The starting design was a nanobody (VHH) set against a largely helical face of a Burkholderia toxin.

Target sequence: MPAKVRVVRLTPLAETDLEEIWLYTFETWSIEQAERYVGELTAAFERLARGEWVGRPSRARDGYLRCLVGSHVVFFRETAHTLDVIRVLHQRMDVDRYL

Starting nanobody: EVQLVESGGGVVQPGGSLRLSCAASGFTSGFRLMYWYRQAAGIERELIASIYKSGNKNYVDSVKGRFTISRDNSENTMYLQMNSLRAEDTGLYYCASVQWDRDRGLRLKIYWGQGTLVTVSS

The predicted pose of the binder on its target:
């Protein structure tokens, strides 16, 4: 039975987060690694949107969920129809300052 | 279609100045982060400066104090003011930006201009 599928939406800050991750990965390793790693992050959004992965509650804000992907934590919200990606922050960042 | 077009390159003497421009067009989300790269003959392309839409700037050490990156958001144009030019600054200068390729889902792609040549010679 197909599950209800949410549409992935990115906030402008989440878009900027991914742009910075892409460039960092490109400069550090290669274009192929940048495409692969950012692709893993965006594939995670799709898995979360399909309900294949379930986020944990985030203590930073009520109603936010989190999911670790590689070296980054995806912070998001869910509605009945959307998965809203709020930020994608390195796992060592102080989330209280950036959320 | 995303397009980046550089201009302002030329031949100058050591100690001289040039101002490069990068005109950007063809995207829906704006240019949030833009870059200047350079490539000397036989060397890999190197990032030298970046600028956010907010105006925040970064430079590599070899150009700090000599080069200034800036942008005009109303014209979608980025600039590189190059002062105190040295022979080792000779090369092809590219602007670049990482943009979302929404035609292929949630994918990021780096876009390059064609480059503008800077020659610093006596």
């Amino acid at each position: 039975m197909p599950a209800k599928v949410r549409v992935v939406r990115l906030t402008p800050l989440a878009e900027t987060d991914l742009e910075e991750i892409w460039l960092y990965t490109f400069e550090t390793w290669s274009i192929e690694q940048a495409e692969r790693y950012v692709g893993e992050l965006t594939a995670a959004f799709e898995r979360l949107a399909r309900g294949e992965w379930v986020g944990r509650p985030s203590r930073a804000r009520d109603g936010y969920l989190r999911c670790l992907v590689g070296s980054h934590v995806v912070f998001f919200r869910e509605t009945a129809h959307t998965l809203d990606v709020i930020r994608v922050l390195h796992q060592r960042m102080d989330v209280d300052r950036y959320l | 279609e995303v397009q980046l077009v550089e201009s302002g390159g030329g031949v100058v003497q050591p100690g001289g100045s040039l101002r490069l421009s990068c005109a950007a067009s063809g995207f829906t989300s704006g240019f949030r982060l833009m870059y200047w790269y350079r490539q000397a003959a036989g060397i890999e392309r190197e990032l030298i400066a970046s600028i956010y839409k907010s105006g925040n700037k970064n430079y590599v050490d070899s150009v700090k104090g000599r080069f200034t990156i800036s942008r005009d958001n109303s014209e979608n144009t980025m600039y590189l003011q190059m002062n105190s030019l040295r022979a080792e600054d000779t090369g092809l200068y590219y602007c670049a930006s990482v943009q979302w390729d929404r035609d292929r889902g949630l994918r990021l792609k780096i876009y390059w201009g064609q480059g503008t040549l800077v020659t610093v010679s006596s």

Every structure and outcome here was computed, so statements about affinity describe how good the modelled interface looked and rest on no experiment. Residues are numbered sequentially along each chain, not by an antibody scheme.

The binder's CDR3 laid Val98, Trp100, Leu106, Leu108 and Ile110 across a hydrophobic stretch of the target that included Val8, Leu10, Leu18 and Trp22. Beside it, binder residues Arg32, Tyr52 and Arg102 met an acidic row formed by the target's Glu15, Glu19 and Glu20. The framework covered the target's Phe26 and Glu27.

Round 1 made two CDR3 substitutions, Val98Leu and Ile110Tyr. Both original residues rested on the target's Trp22, and Ile110 also reached its Phe26. Expected affinity was essentially unchanged, and the starting design remained the current lead. The larger side chains kept the same partners, which suggests that their extra bulk added little useful packing.

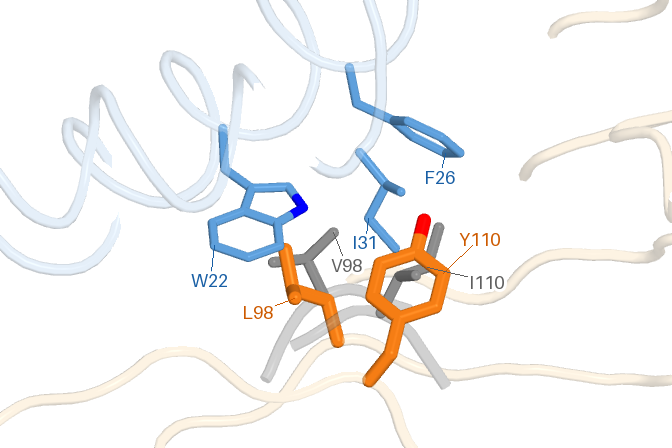
Val98Leu and Ile110Tyr near target Trp22, Phe26 and Ile31, with old side chains in gray, new ones in orange and target residues in blue. In every panel, a dashed line is a polar contact in that particular model; some don't hold up in repeat predictions, and the text doesn't count them.

Round 2 paired Arg32Lys in CDR1 with Leu106Val in CDR3. Arg32 had formed salt bridges with target Glu15 and Glu19 and a hydrogen bond to Thr16, while Leu106 lay against target Val8 and Thr42. The pair was expected to enhance affinity and became the current lead. The binder shifted, leaving Lys32 without a steady partner, while Val106 touched target Val8 and Leu10 and its backbone hydrogen bond moved from Thr42 to Glu46. The shorter valine may have let the loop settle better, although neither substitution was tested alone.

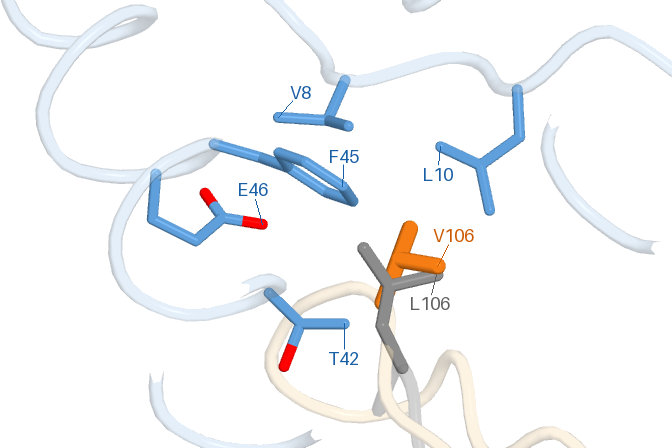
Leu106Val among target Val8, Leu10, Thr42, Phe45 and Glu46.

In round 3, Arg102Ser replaced the CDR3 arginine that formed a salt bridge with the target's Glu15. This single substitution was expected to reduce affinity sharply, and the binder could no longer be placed reliably. Serine was probably too short to reach Glu15, a loss that may have mattered more with binder position 32 already disengaged.

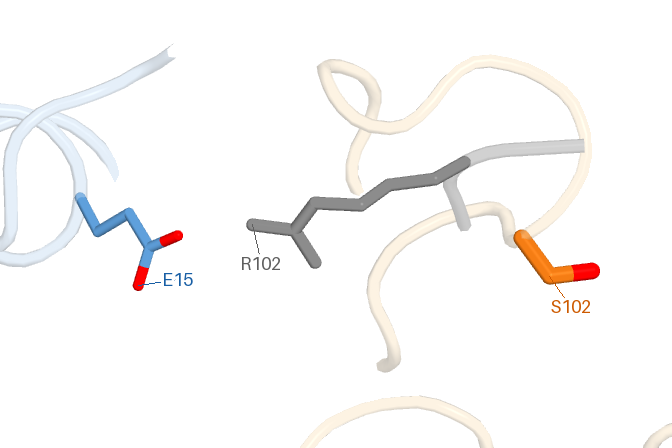
Arg102Ser beside target Glu15, with the variant laid onto the earlier design's pose.

Round 4 combined Leu33Tyr, Tyr52Lys, Trp100Phe and Lys109Leu. Leu33 in CDR1 and Tyr52 in CDR2 had both touched target Leu23. Trp100 covered target Leu10, Glu15 and Leu18 and hydrogen-bonded to Glu19, whereas Lys109 had no steady contact. A large reduction in affinity was expected, and no dependable pose emerged. Disturbing both of those contacts with Leu23 could have been responsible, but the effects could not be separated.

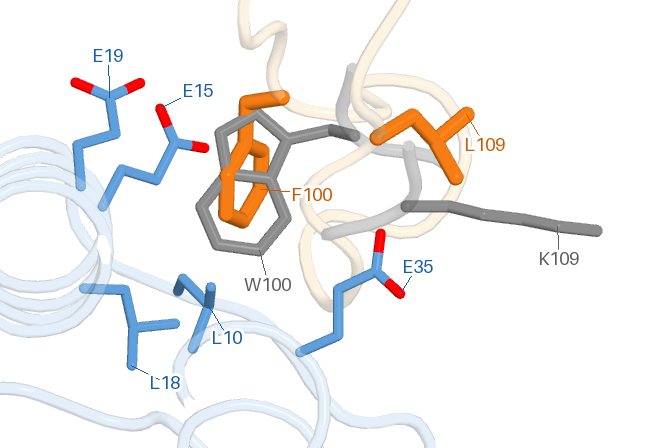
Trp100Phe and Lys109Leu with target Leu10, Glu15, Leu18, Glu19 and Glu35.

Round 5 brought together Lys32Arg, Arg102Tyr, Val106Leu and Ile110Arg. Lys32 had been unpaired, Arg102 held target Glu15, Val106 sat on target Val8 and Leu10, and Ile110 lay against target Trp22, Ile31 and Glu35. The set was expected to reduce affinity greatly. With the binding position uncertain, there were no new contacts to interpret, though trading hydrophobic packing for a charge at binder position 110 was one plausible cost.

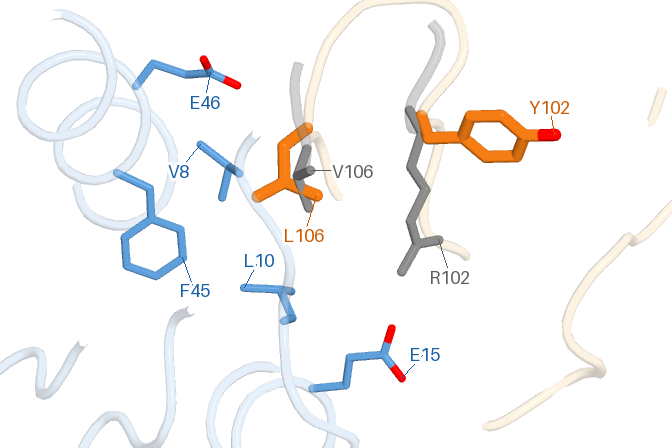
Val106Leu and Arg102Tyr with target Val8, Leu10, Glu15, Phe45 and Glu46.

Trp100Lys and Arg102His followed in round 6, changing the ring that spanned target Leu10, Glu15, Leu18 and Glu19 along with the arginine paired to Glu15. Expected affinity fell steeply, and the model found no convincing placement. Lysine might seem suited to such an acidic neighbourhood, but it probably could not replace a broad ring over the two target leucines. Histidine is also shorter than arginine and usually uncharged.

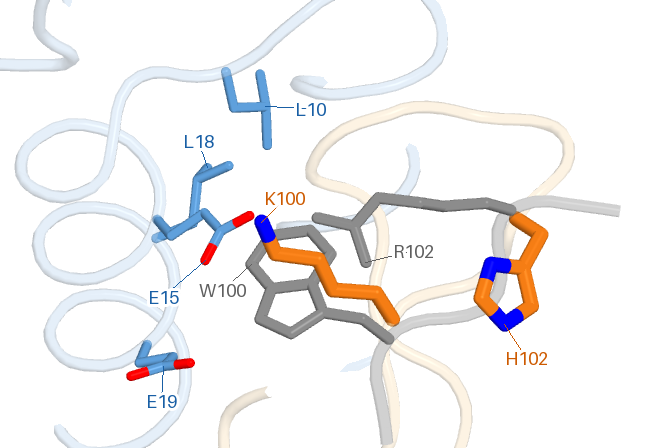
Trp100Lys and Arg102His laid onto the earlier design's pose, near target Leu10, Glu15, Leu18 and Glu19.

Round 7 altered CDR3 with Arg102Leu, Gly105Ser, Val106Thr and Arg107Asn. Arg102 and Val106 had the contacts just described, while Gly105 and Arg107 only grazed target Glu46 and Thr42, respectively. These substitutions were also expected to reduce affinity by a wide margin, and the pose was unresolved. A leucine side chain cannot hydrogen-bond to target Glu15, so the result was consistent with round 3, although the other changes may have contributed.

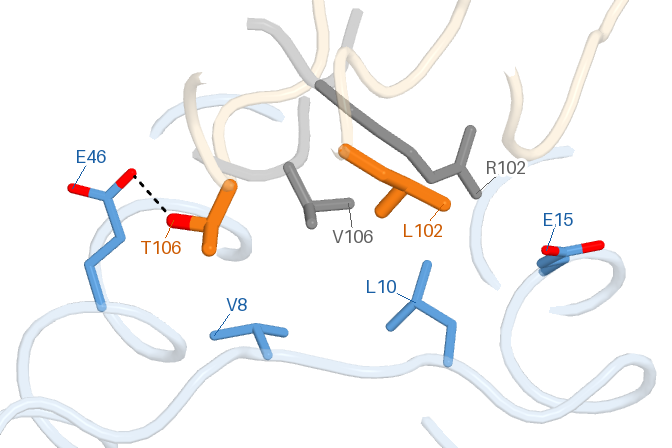
Val106Thr and Arg102Leu with target Val8, Leu10, Glu15 and Glu46.

Round 8 introduced Lys32Arg, Tyr35Phe, Val98Phe and Arg102Tyr. In the current lead, Lys32 was free, Tyr35 of CDR1 touched target Phe26, Val98 touched target Trp22, and Arg102 paired with target Glu15. The combination was expected to enhance affinity, and all four substitutions were carried forward.

In a shifted pose, Phe35 contacted the target's Trp22, Leu23 and Phe26, and Phe98 covered its Glu19 and Trp22. Arg32 regained target Thr16 and Glu19, while framework Arg45 came to rest on target Phe26 and Ile31. Tyr102 hydrogen-bonded to target Glu15, so a positive charge was evidently not essential there. Because Lys32Arg and Arg102Tyr had also appeared in round 5, the two phenylalanines around Trp22 were an attractive explanation, but this round did not isolate them.

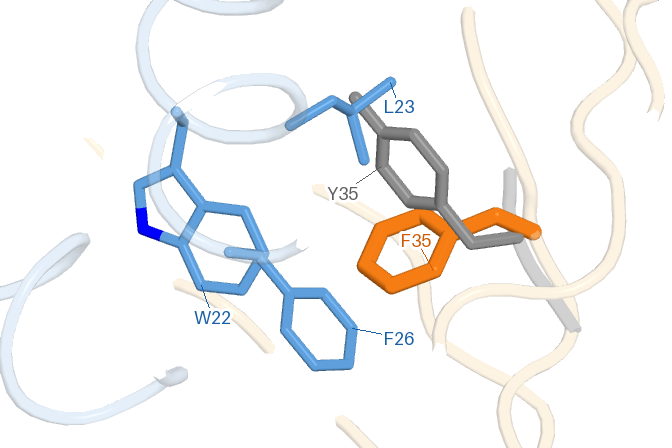
Tyr35Phe against target Trp22, Leu23 and Phe26, with the old binder laid onto the new pose.

Round 9 tested Trp100Phe alone, at the residue that covered target Leu10, Glu15 and Leu18 and donated a hydrogen bond to Glu19. Affinity was expected to stay about level, and the current lead kept its tryptophan. Phenylalanine touched all of those residues without making the hydrogen bond, implying that aromatic coverage mattered more than the bond. It also made this substitution a less likely sole cause of the decline in round 4.

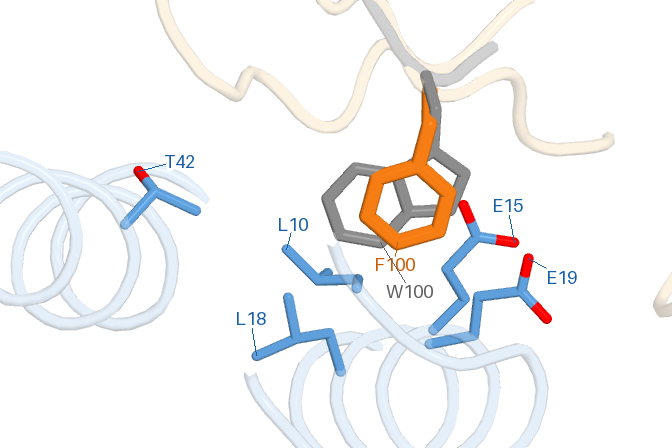
Trp100Phe among target Leu10, Glu15, Leu18, Glu19 and Thr42.

In round 10, Phe98Asn accompanied Val106Leu. Phe98 had lain across target Glu19 and Trp22, and Val106 had contacted target Val8, Leu10 and Thr42, with backbone hydrogen bonds to Thr42 and Glu46. The expected reduction in affinity was large. Asn98 scarcely reached its former partners, Leu106 lost the backbone bonds, and the binder's Phe35 came away from target Trp22 and Phe26. Both the aromatic cluster and the seating of the loop appeared to suffer.

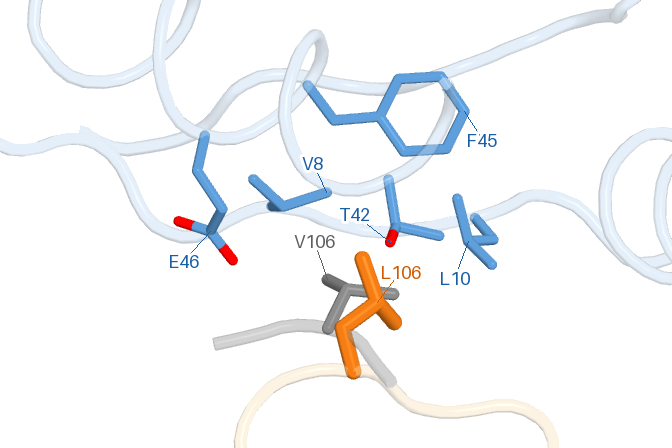
Val106Leu beside target Val8, Leu10, Thr42, Phe45 and Glu46.

Round 11 applied Leu33Ala and Phe98Asp, where the leucine had touched target Leu23 and the phenylalanine target Glu19 and Trp22. Together they were expected to reduce affinity severely, leaving no trustworthy pose. Both removed hydrophobic surface, and the aspartate would probably have placed a negative charge next to the target's Glu19.

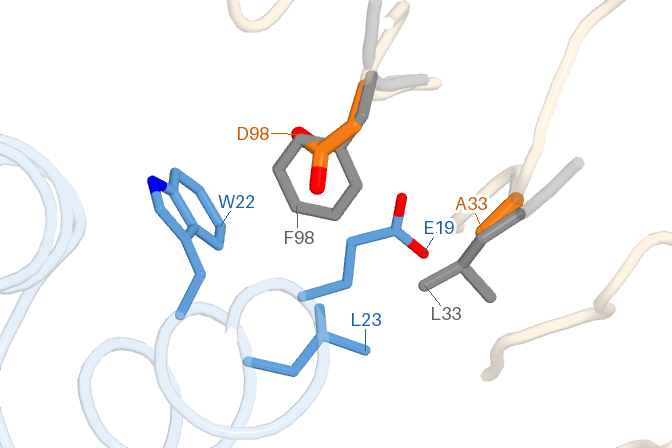
Phe98Asp and Leu33Ala laid onto the earlier design's pose, near target Glu19, Trp22 and Leu23.

Round 12 consisted of Phe35Tyr, which returned a hydroxyl to the ring nestled among target Trp22, Leu23 and Phe26. The reversion was expected to reduce affinity. Tyrosine kept only the Leu23 contact, presumably because its polar tip fitted this hydrophobic spot poorly. This was direct support for Phe35 having contributed to the gain in round 8.

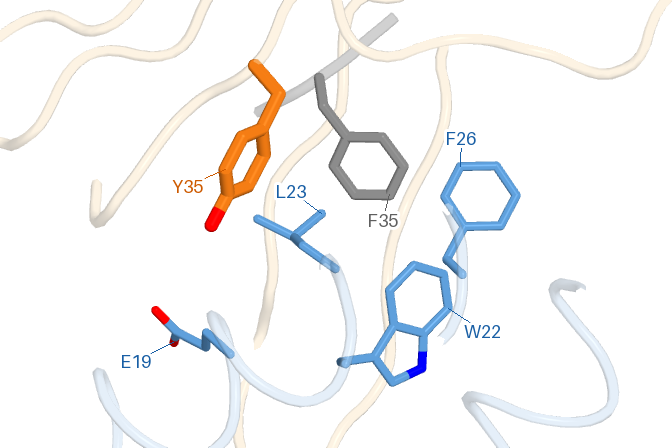
Phe35Tyr with target Glu19, Trp22, Leu23 and Phe26.

Round 13 made the substitutions Phe35Leu, Tyr52Lys, Val106Arg and Leu108Arg. Phe35 had occupied the aromatic cluster, Tyr52 hydrogen-bonded to target Glu20, Val106 rested by target Val8, Leu10 and Thr42, and Leu108 touched target Glu19, Trp22 and Val38. Affinity was expected to drop substantially, and the complex could not be modelled with confidence. Two long, charged arginines at largely hydrophobic sites were a likely burden, though not the only possible one.

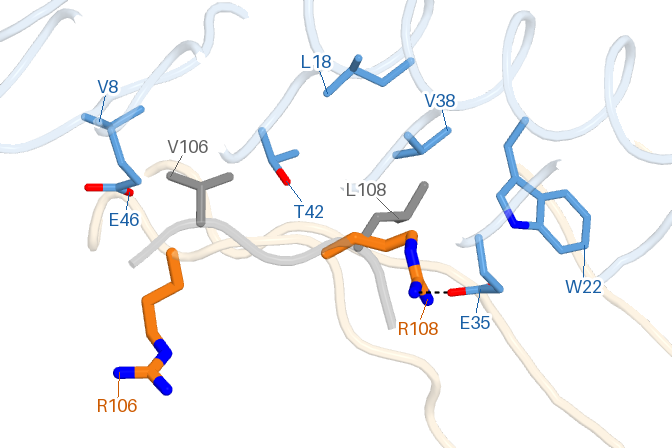
Leu108Arg and Val106Arg among target Val8, Leu18, Trp22, Glu35, Val38, Thr42 and Glu46.

Round 14 joined Ser50Phe, at a CDR2 residue that just brushed target Leu23, with Val106Thr, at the valine lying on target Val8, Leu10 and Thr42. Reduced affinity was expected. Phe50 found no lasting contact. Thr106 kept the backbone bonds and added a hydrogen bond to target Glu46, but lost Val8 and Leu10, while the binder's Phe35 lost target Trp22 and Phe26. The added polar bond apparently did not repay the missing packing.

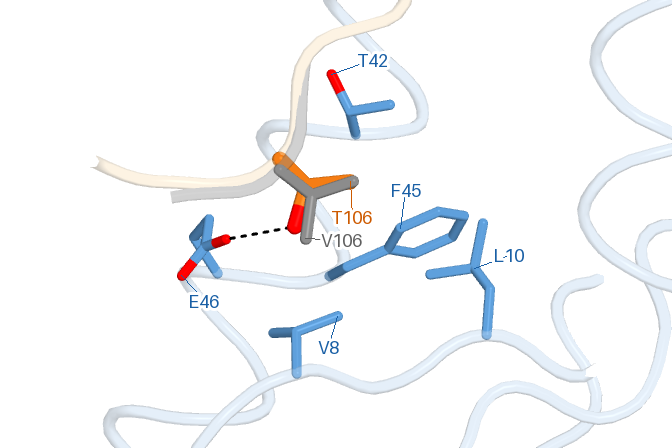
Val106Thr near target Val8, Leu10, Thr42, Phe45 and Glu46.

Round 15 comprised Leu33Ala, Phe35Tyr, Phe98Val and Ile110Arg, all at residues that had touched the target's Trp22, Leu23 or both. The group was expected to reduce affinity markedly. Ala33 lost contact, Val98 retained only target Trp22, and Tyr35 hydrogen-bonded to that tryptophan. Arg110 formed a salt bridge with target Glu35, but framework Tyr37 and Arg45 left target Phe26. Again, new polar contacts seemed a poor exchange for hydrophobic coverage.

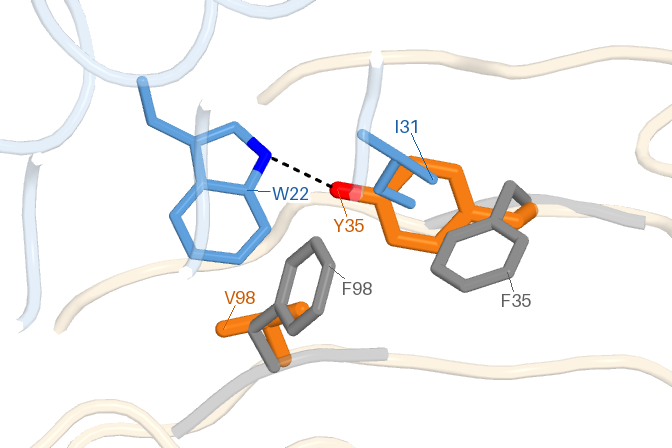
Phe35Tyr and Phe98Val near target Trp22 and Ile31, with the old binder laid onto the new pose.

In round 16, Gly105Glu gave a side chain to a CDR3 position that had only skimmed the target's Glu46. It was expected to enhance affinity, and the variant became the current lead. Glu105 lay against Glu46, neighbouring Val106 gained packing with target Phe45 and Glu46, and Leu33 reached target Glu19. Charge did not explain a favourable meeting of two glutamates. Replacing a flexible glycine may instead have steadied the loop and added contact surface.

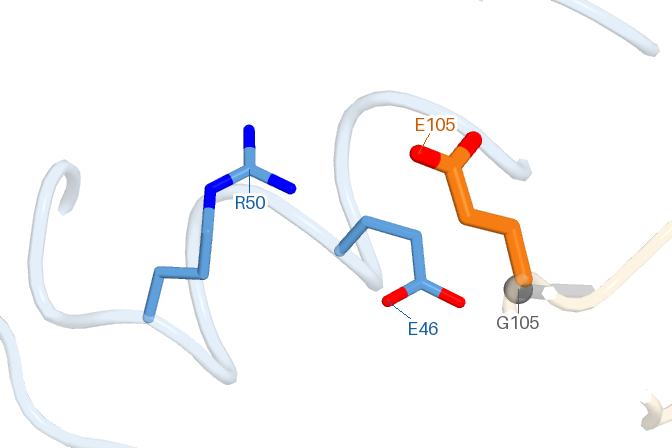
Gly105Glu beside target Glu46 and Arg50.

Round 17 combined Arg32Leu, Trp100Tyr, Glu105Asn and Ile110Trp. Arg32 had by then formed a salt bridge with target Glu15, Trp100 still covered target Leu10, Glu15 and Leu18, Glu105 touched target Glu46, and Ile110 touched target Trp22. A heavy loss of affinity was expected, with no reliable pose to explain it. Removing a positive charge beside the acidic row and crowding Trp22 were both possible causes.

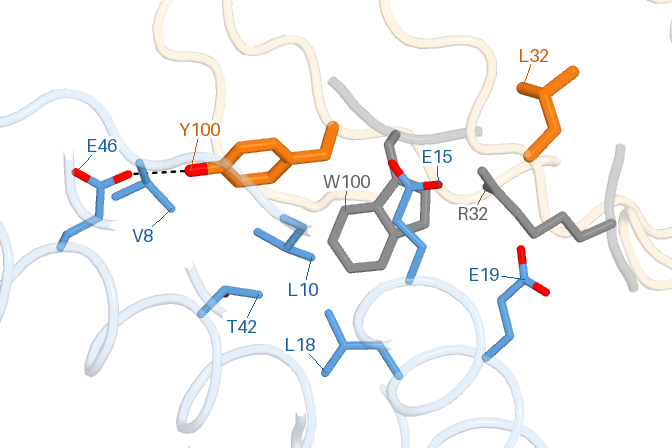
Trp100Tyr and Arg32Leu with target residues including Leu10, Glu15, Leu18 and Glu19.

The best design was the lead from round 16, which had a confidently modelled interface and was expected to have far higher affinity than the start. It carried Tyr35Phe, Val98Phe, Arg102Tyr, Gly105Glu and Leu106Val, with position 32 restored to arginine.

Final nanobody: EVQLVESGGGVVQPGGSLRLSCAASGFTSGFRLMFWYRQAAGIERELIASIYKSGNKNYVDSVKGRFTISRDNSENTMYLQMNSLRAEDTGLYYCASFQWDYDREVRLKIYWGQGTLVTVSS

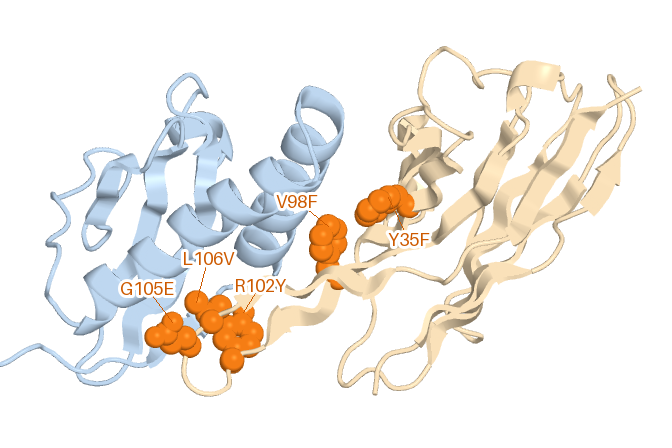
The whole final complex, with the target in pale blue, the binder in pale orange and side chains that differ from the start as orange spheres.

Overall, the predictions favoured a binder that surrounded the target's Trp22, Leu23 and Phe26 with hydrophobic side chains: phenylalanines at 35 and 98, supported by Leu33, Leu108, Ile110 and framework Tyr37, Leu47 and the long side chain of Arg45. They favoured an aromatic ring at binder position 100 over target Leu10 and Leu18, with tryptophan and phenylalanine about equal. Along the acidic row, position 102 appeared to need a side chain long enough to bond with target Glu15, as arginine and tyrosine did, alongside the binder's Arg32 and Tyr52. Near target Val8, Phe45 and Glu46, the preferred arrangement was a compact valine at 106 with its backbone hydrogen-bonded to the target, and glutamate in place of glycine at 105.

The clearest things to avoid were serine at 102 and, with Phe98 present, tyrosine at 35, since each was tested alone. On the weaker evidence of combined substitutions, the predictions also disfavoured small polar residues at 98, alanine at 33, lysine at 52, and positive charges at 100, 106, 108 or 110. Despite the many glutamates on this face of the target, no variant that traded a hydrophobic contact residue for a charged one was expected to enhance affinity.